# Side-chain replacements in a minibinder against antitoxin HicB

Target, antitoxin HicB from Microbacteriaceae: MANRKTYDVTARKDGRWWFVQVPELDTVGQARSATEIEEVAREVIGLWLDAKPDSFDVALDVEIPGEARVSWERAKVLEAAARKESAEAAAYARRAVASLRAEGLTYKDAGIVLGLSPQRVQQLSKAENADALQKSA

Starting binder, 78 residues: MEVLRQATVEKPNGSWYFILLQKISEEHFRVRVLKRHAPTPEVPKRYKELVVMEDLKTEEEAYALFDSLIEIAEAIKE

Modelled complex:
Amino acid sequence: MANRKTYDVTARKDGRWWFVQVPELDTVGQARSATEIEEVAREVIGLWLDAKPDSFDVALDVEIPGEARVSWERAKVLEAAARKESAEAAAYARRAVASLRAEGLTYKDAGIVLGLSPQRVQQLSKAENADALQKSA
Amino acid sequence: MEVLRQATVEKPNGSWYFILLQKISEEHFRVRVLKRHAPTPEVPKRYKELVVMEDLKTEEEAYALFDSLIEIAEAIKE
């Protein structure tokens, strides 16, 4: 049984058109809208190979156009920074719970001091213990 | 291979011509014209290759052909 070949396809917006490129075959096409990119790719690949458009697979890499790409990439950078800050805050929260537990406070007592539920204090205490065991190995 | 130029000539019936100039190597250029047909109940494929000129040895010759094919496509009544 023969495997279906997959063709890499790139597309980028150029004015009001999408420029569709199939590098392996050195062939190109144009699509009016992003929804037509795959259809156009299959048409030009099929034309080049003299093959049915559904006899192969395509792997699409659609480039985010211009200003949207800049905004999207900035958003991803900010999301990553926020995740890093959130992780650091969680680490400090785990250390605070560990300190209160070392002083002999129960989960309930530590929760009152920190403004957390006893369940949340227990979760933070267990996470800190797991991290400590992993680091001591 | 490098695409040096491309152009689209859109027709009132919803079809369009896609003309492109490619540099294959230092003394090898290709000019192609593709047409994407407007959809009809009878037409199963959308793209057709109308022109392929592959043995163009200079960039100047290829650009001149590219420009003339745009003019021809613009003149076609559809």

The site on HicB spans strands and helices. The strands present Trp17, Phe19 and the stretch from Asp26 to Gln30, with Arg16 and Arg32 in adjoining loops. The helices present acidic Glu36, Glu39 and Glu43 alongside nonpolar Val40, Val44, Leu47 and Trp48. The binder faces this surface mainly with four strands.

All structures and binding effects here come from computation, and none from experiment. Each trial is compared with the reference, the best design up to that point, beginning with the starting binder.

## Trial 1: Arg32Phe

Binder Arg32, on strand 3, hydrogen-bonds to target Thr27. With phenylalanine in its place, predicted affinity is about the same, and the reference stays. The variant cannot be placed reliably on the target, so the ring's contacts are unknown.

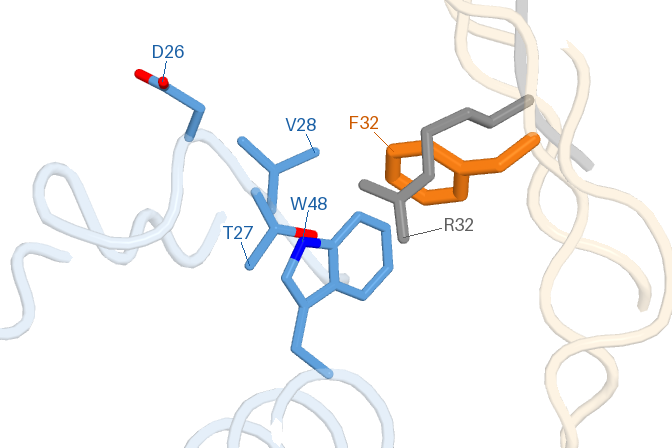
Binder Arg32Phe, with the old side chain in gray, the new one in orange, and target Asp26, Thr27, Val28 and Trp48 in blue. Here and below, any dashes link polar atoms that lie close in one sampled model; the description keeps to bonds found in a majority of the models.

## Trial 2: Trp16Gln, Leu20Val and Glu49Trp

On binder strand 2, Trp16 lies against target Trp17 and Arg32, and Leu20 against target Val28. Binder Glu49, on strand 4, grazes target Leu47. Together the replacements come out behind in the prediction. No dependable geometry emerges, though losing the aromatic surface at position 16 may contribute.

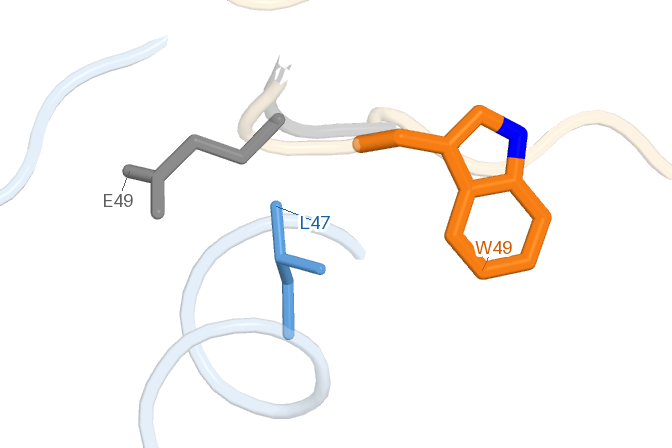
Binder Glu49Trp near target Leu47, with the variant overlaid on the reference pose.

## Trial 3: Gln6Ile, Arg32Trp and Tyr47Gln

Binder Gln6, on strand 1, hydrogen-bonds to target Asp14 and touches Phe19, while binder Arg32 bonds to target Thr27. Binder Tyr47, on strand 4, covers target Gly29, Val40, Glu43 and Val44 and bonds to the Gln30 backbone. The combination is predicted to impair binding. Its placement is uncertain, and removal of the broad tyrosine contact is only one possible cause.

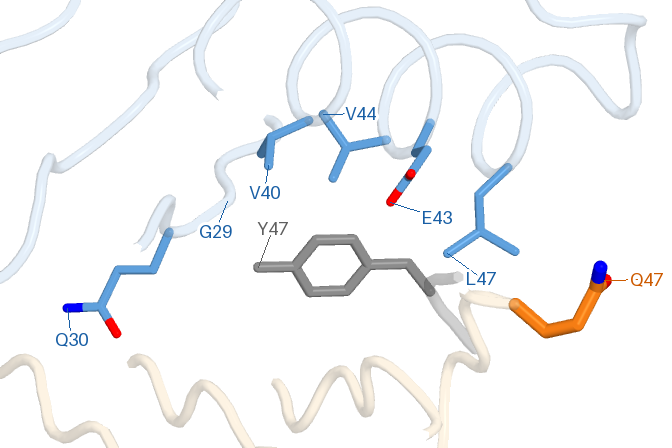
Binder Tyr47Gln, overlaid on the reference pose, among target Gly29, Gln30, Val40, Glu43 and Val44.

## Trial 4: Thr8Ile, Arg30Tyr and Arg32Gly

Binder Thr8, on strand 1, touches target Trp17 and hydrogen-bonds to Gln30. On binder strand 3, Arg30 brushes target Asp26 and Arg32 bonds to target Thr27. Predicted affinity is lower for this variant, and its contacts are unresolved. Isoleucine lacks threonine's hydroxyl and glycine tends to destabilize strands, so either could be costly.

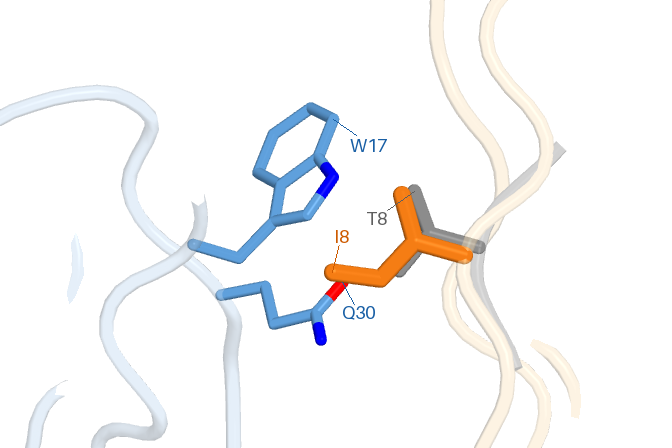
Binder Thr8Ile beside target Trp17 and Gln30, superimposed on the reference pose.

## Trial 5: Thr8Glu, Trp16His and Lys48Arg

Binder Thr8 and Trp16 both touch target Trp17, and reach target Gln30 and Arg32, respectively. Binder Lys48, on strand 4, makes marginal contact with target Leu47. The prediction puts this variant behind. Without a trustworthy pose, disturbed packing around target Trp17 remains a tentative explanation.

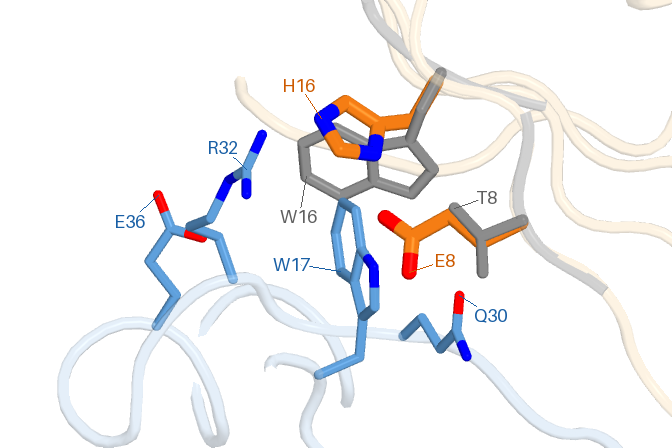
Binder Trp16His and Thr8Glu, overlaid on the reference pose, with target Trp17, Gln30, Arg32 and Glu36.

## Trial 6: Glu10Tyr

Binder Glu10, on strand 1, forms salt bridges with target Arg16 and Arg32 and rests against Trp17. Tyrosine here is predicted to impair binding. Its position is uncertain, but a neutral ring cannot form salt bridges, which probably explains the loss.

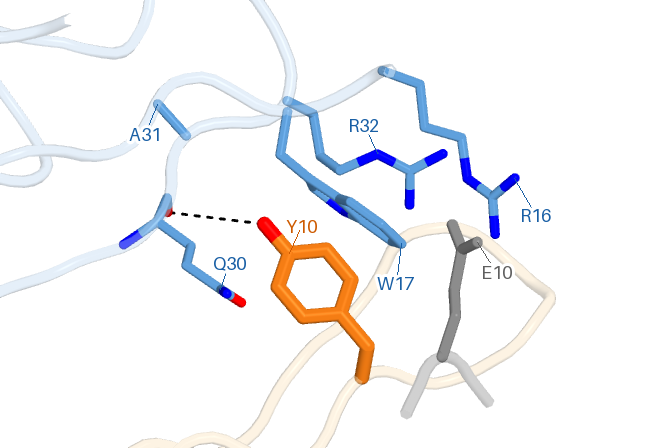
Binder Glu10Tyr with target Arg16, Trp17 and Arg32.

## Trial 7: Phe18Trp

Binder Phe18, on strand 2, lies across target Phe19, Val28, Gly29 and Gln30. Tryptophan comes out ahead in the prediction, and this variant becomes the reference.

The indole keeps those contacts and adds a hydrogen bond to target Gln30, a plausible source of the gain. Elsewhere, binder Lys45 gains a salt bridge to target Asp50, while binder Met1, Gln6 and Arg36 lose packing contacts.

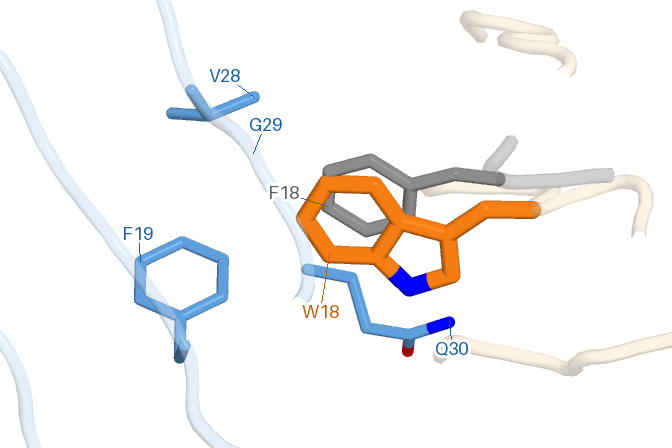
Binder Phe18Trp against target Phe19, Val28, Gly29 and Gln30.

## Trial 8: Arg32Phe, Arg36Tyr and Lys48Ile

In the reference, binder Arg32 hydrogen-bonds to the backbone of target Asp26. Binder Arg36, also on strand 3, forms salt bridges with target Glu36, Glu39 and Glu43, and binder Lys48 just reaches target Leu47. Predicted affinity is far higher with these replacements, and all three are carried forward.

Binder Phe32 now meets target Trp48, and binder Tyr36 lies against target Gln30 and bonds to its backbone. Binder Ile48 settles against target Val40, Glu43 and Leu47, with a backbone hydrogen bond to Glu43. The hydrogen bond from binder Trp18 to target Gln30 gives way to one from binder Trp16. Covering the nonpolar helical surface probably outweighs the lost charge pairs. No replacement can be credited individually, and Arg32Phe alone makes little difference in trial 1.

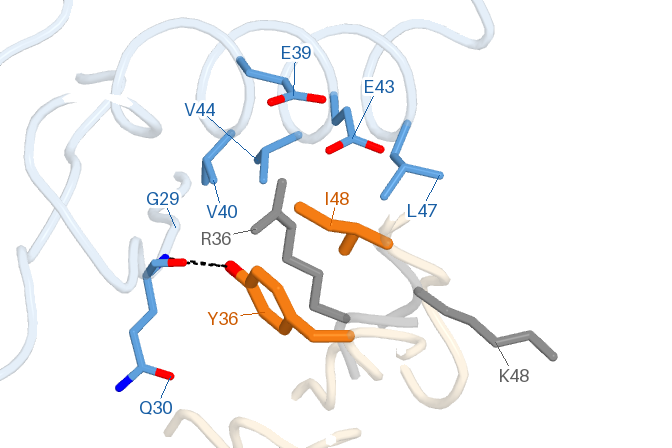
Binder Arg36Tyr and Lys48Ile with target Gln30, Glu39, Val40, Glu43 and Leu47.

## Trial 9: Arg30Trp, Tyr36Trp and Met53Trp

Binder Arg30 skims target Leu25, Asp26 and Trp48, and binder Tyr36 bonds to the target Gln30 backbone. Binder Met53, on strand 4, touches target Trp48. The variant falls far behind in the prediction.

Binder Trp30 contacts target Asp26 and Trp48, and binder Trp53 also meets Trp48. Binder Trp36 still touches target Gln30 but lacks the backbone hydrogen bond. That loss, or crowding around target Trp48, may be responsible.

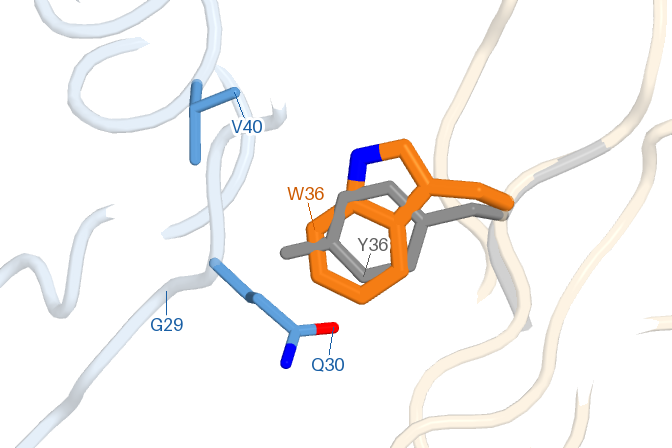
Binder Tyr36Trp near target Gly29, Gln30 and Val40.

## Trial 10: Glu10Tyr

In the current reference, binder Glu10 pairs with target Arg16 and touches Trp17. As in trial 6, tyrosine lowers predicted affinity. The ring finds no persistent partner, and binder Thr8 loses contact with target Trp17. Aromatic bulk appears to be a poor substitute for the charge pair.

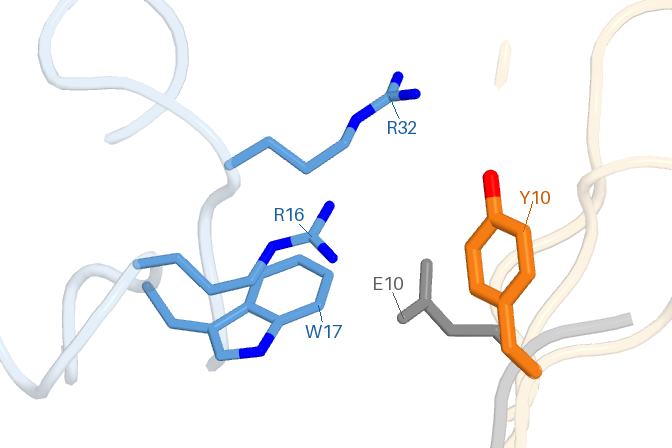
Binder Glu10Tyr beside target Arg16, Trp17 and Arg32.

## Trial 11: Glu10Arg

This replacement reverses the charge of binder Glu10, the partner of target Arg16 and Trp17. It is predicted to impair binding severely. Binder Arg10 sits close to target Arg16, so repulsion probably replaces attraction, consistent with a larger penalty than for neutral tyrosine. Binder Arg46 also approaches the like-charged target Arg32, while gaining a salt bridge to target Glu36.

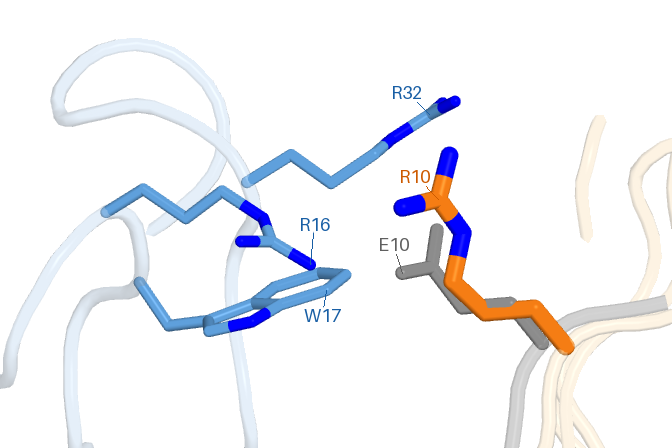
Binder Glu10Arg with target Arg16, Trp17 and Arg32.

## Trial 12: Gln6His, Thr8Phe and Trp18Arg

Binder Gln6 bonds to target Asp14, and binder Thr8 touches target Trp17 and bonds to Gln30. Binder Trp18 covers target Phe19 and Val28 through Gln30. Predicted affinity is far lower, and the variant has no well-defined placement. Putting a charge on a largely nonpolar patch may hurt, as may losing the threonine hydroxyl, but the effects cannot be separated.

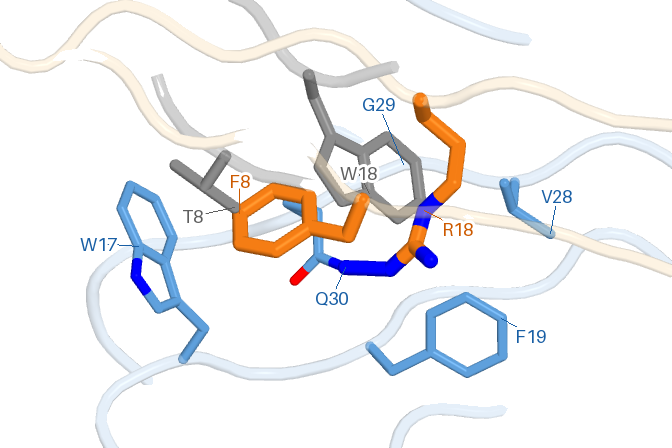
Binder Trp18Arg and Thr8Phe, overlaid on the reference pose, with target Trp17, Phe19, Val28, Gly29 and Gln30.

## Trial 13: Thr8Lys

Binder Thr8, which touches target Trp17 and bonds to Gln30, is here replaced on its own. Lysine comes out far behind in the prediction. It touches both target residues but makes no hydrogen bond. Binder Glu10 loses contact with target Trp17, and binder Trp16 loses its bond to target Gln30 and its packing against target Arg32. A small hydroxyl-bearing side chain seems to suit this cluster.

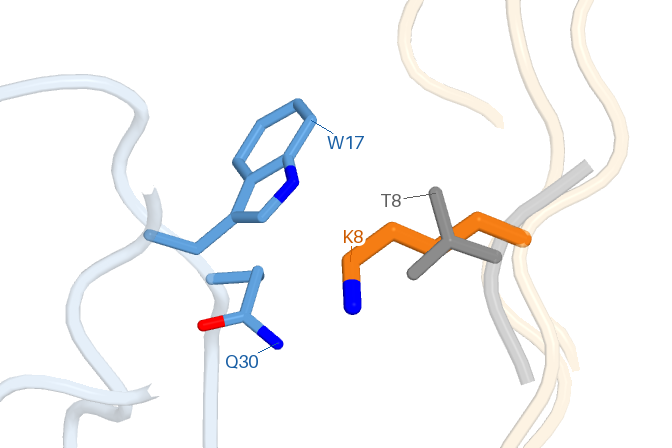
Binder Thr8Lys against target Trp17 and Gln30.

## Trial 14: Trp16Arg, Trp18Phe and Leu20Val

These replacements run along binder strand 2. There, Trp16 touches target Trp17 and Arg32 and bonds to Gln30, Trp18 covers target Phe19 and Val28 through Gln30, and Leu20 meets target Val28. The set is predicted to improve binding and becomes the reference.

Binder Arg16 lies against target Trp17 and hydrogen-bonds to both the side chain and backbone of Gln30, despite the nearby positive charge of target Arg32. Binder Phe18 covers target Val28 through Gln30, and binder Val20 retains the Val28 contact. Binder Val3, Gln6 and Leu34 gain packing against target Val28, Phe19 and Trp48, respectively. The added backbone bond and a closer fit from smaller side chains may both help. Phenylalanine alone trails tryptophan in trial 7, so the gain is attributable only to the combination.

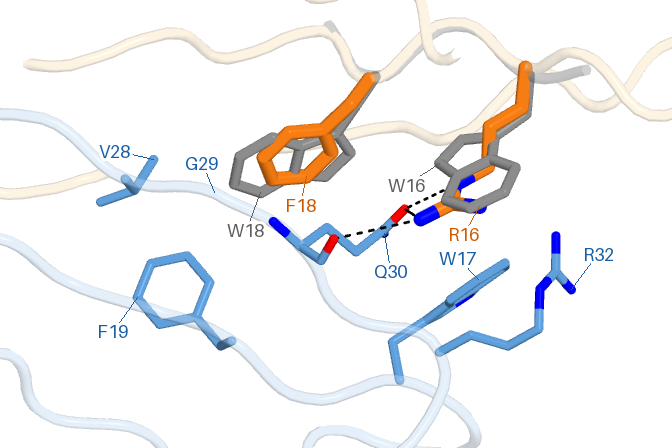
Binder Trp18Phe and Trp16Arg with target Trp17, Phe19, Val28, Gly29, Gln30 and Arg32.

## Trial 15: Arg46Val

Binder Arg46, in a loop, forms salt bridges with target Glu36, Glu39 and Glu43. Valine leaves predicted affinity essentially unchanged and is not adopted. It touches target Glu36, Glu39 and Val40 and makes a backbone hydrogen bond to Glu39. Binder Ile48 regains a backbone bond to target Glu43, and binder Leu50 reaches target Leu47. These contacts plausibly offset the lost salt bridges.

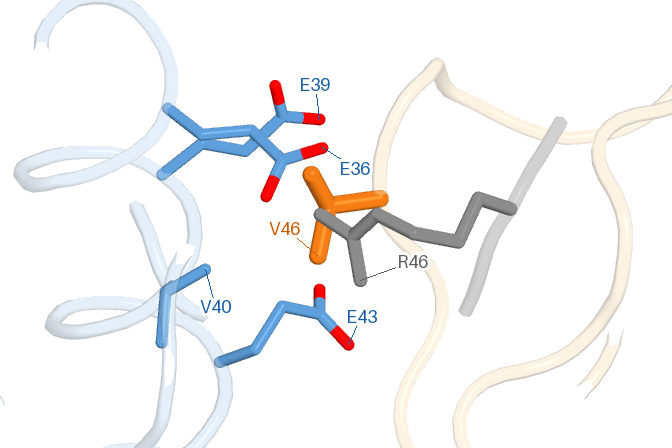
Binder Arg46Val beside target Glu36, Glu39, Val40 and Glu43.

## Trial 16: Gln6Trp, Val20Tyr and Ile48Met

Binder Gln6 bonds to target Asp14 and touches Phe19, binder Val20 meets target Val28, and binder Ile48 rests against target Val40, Glu43 and Leu47. The variant comes out behind in the prediction.

Binder Trp6 shifts to target Trp17 and Gln30, binder Tyr20 adds a bond to Gln30, and binder Met48 additionally reaches target Val44. However, binder Thr8 loses its packing and hydrogen bond, and binder Glu10 its salt bridge to target Arg16. The larger rings may displace interactions worth more than those they add.

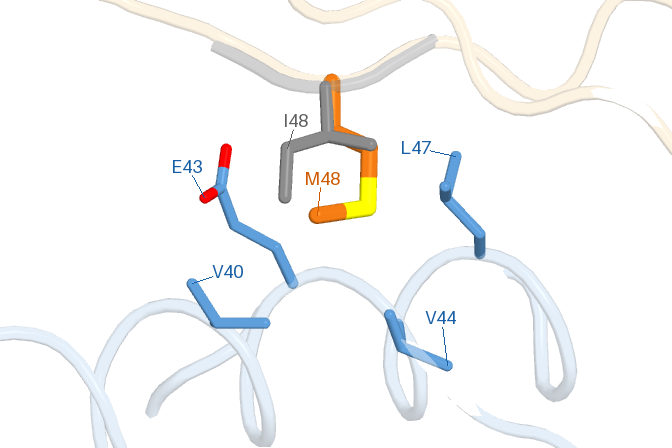
Binder Ile48Met against target Val40, Glu43, Val44 and Leu47.

## The design with Trp16Arg, Leu20Val, Arg32Phe, Arg36Tyr and Lys48Ile

The highest-ranked design is that of trial 14: MEVLRQATVEKPNGSRYFIVLQKISEEHFRVFVLKYHAPTPEVPKRYIELVVMEDLKTEEEAYALFDSLIEIAEAIKE

Its predicted affinity is far higher than that of the starting binder, and its interface is modelled with confidence.

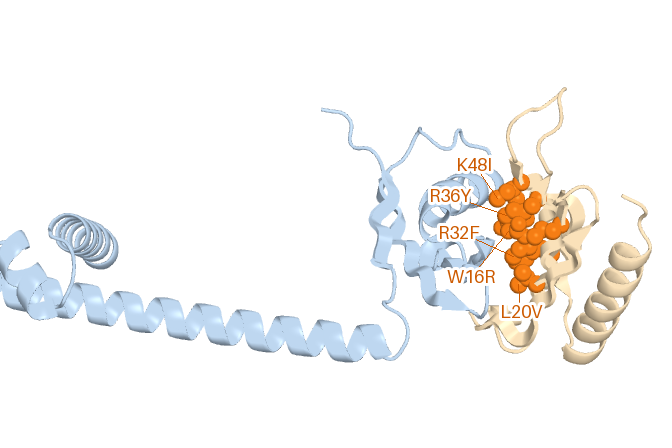
The whole final complex, with the target in pale blue, the binder in pale orange and side chains that differ from the start as orange spheres.

## What HicB wants from a binder

The predictions most clearly favor an acidic side chain at binder position 10, facing target Arg16 and Arg32, and a small hydrogen-bonding threonine at position 8, facing target Trp17 and Gln30. They also favor an aromatic ring at position 18, over target Val28 through Gln30.

Evidence from combined replacements supports hydrogen-bond donors to target Gln30 at binder positions 16 and 36, here arginine and tyrosine. It also supports nonpolar side chains: binder Val20 against target Val28, Phe32 against target Trp48, and Ile48 against target Val40 and Leu47. Binder position 46 accepts either arginine or valine.

The predictions disfavor removing or reversing the charge at position 10 and enlarging position 8. Less certainly, they disfavor a charge at position 18 and several bulky rings added together around target Trp48 or Gln30, where extra contact can come at the expense of existing hydrogen bonds and salt bridges.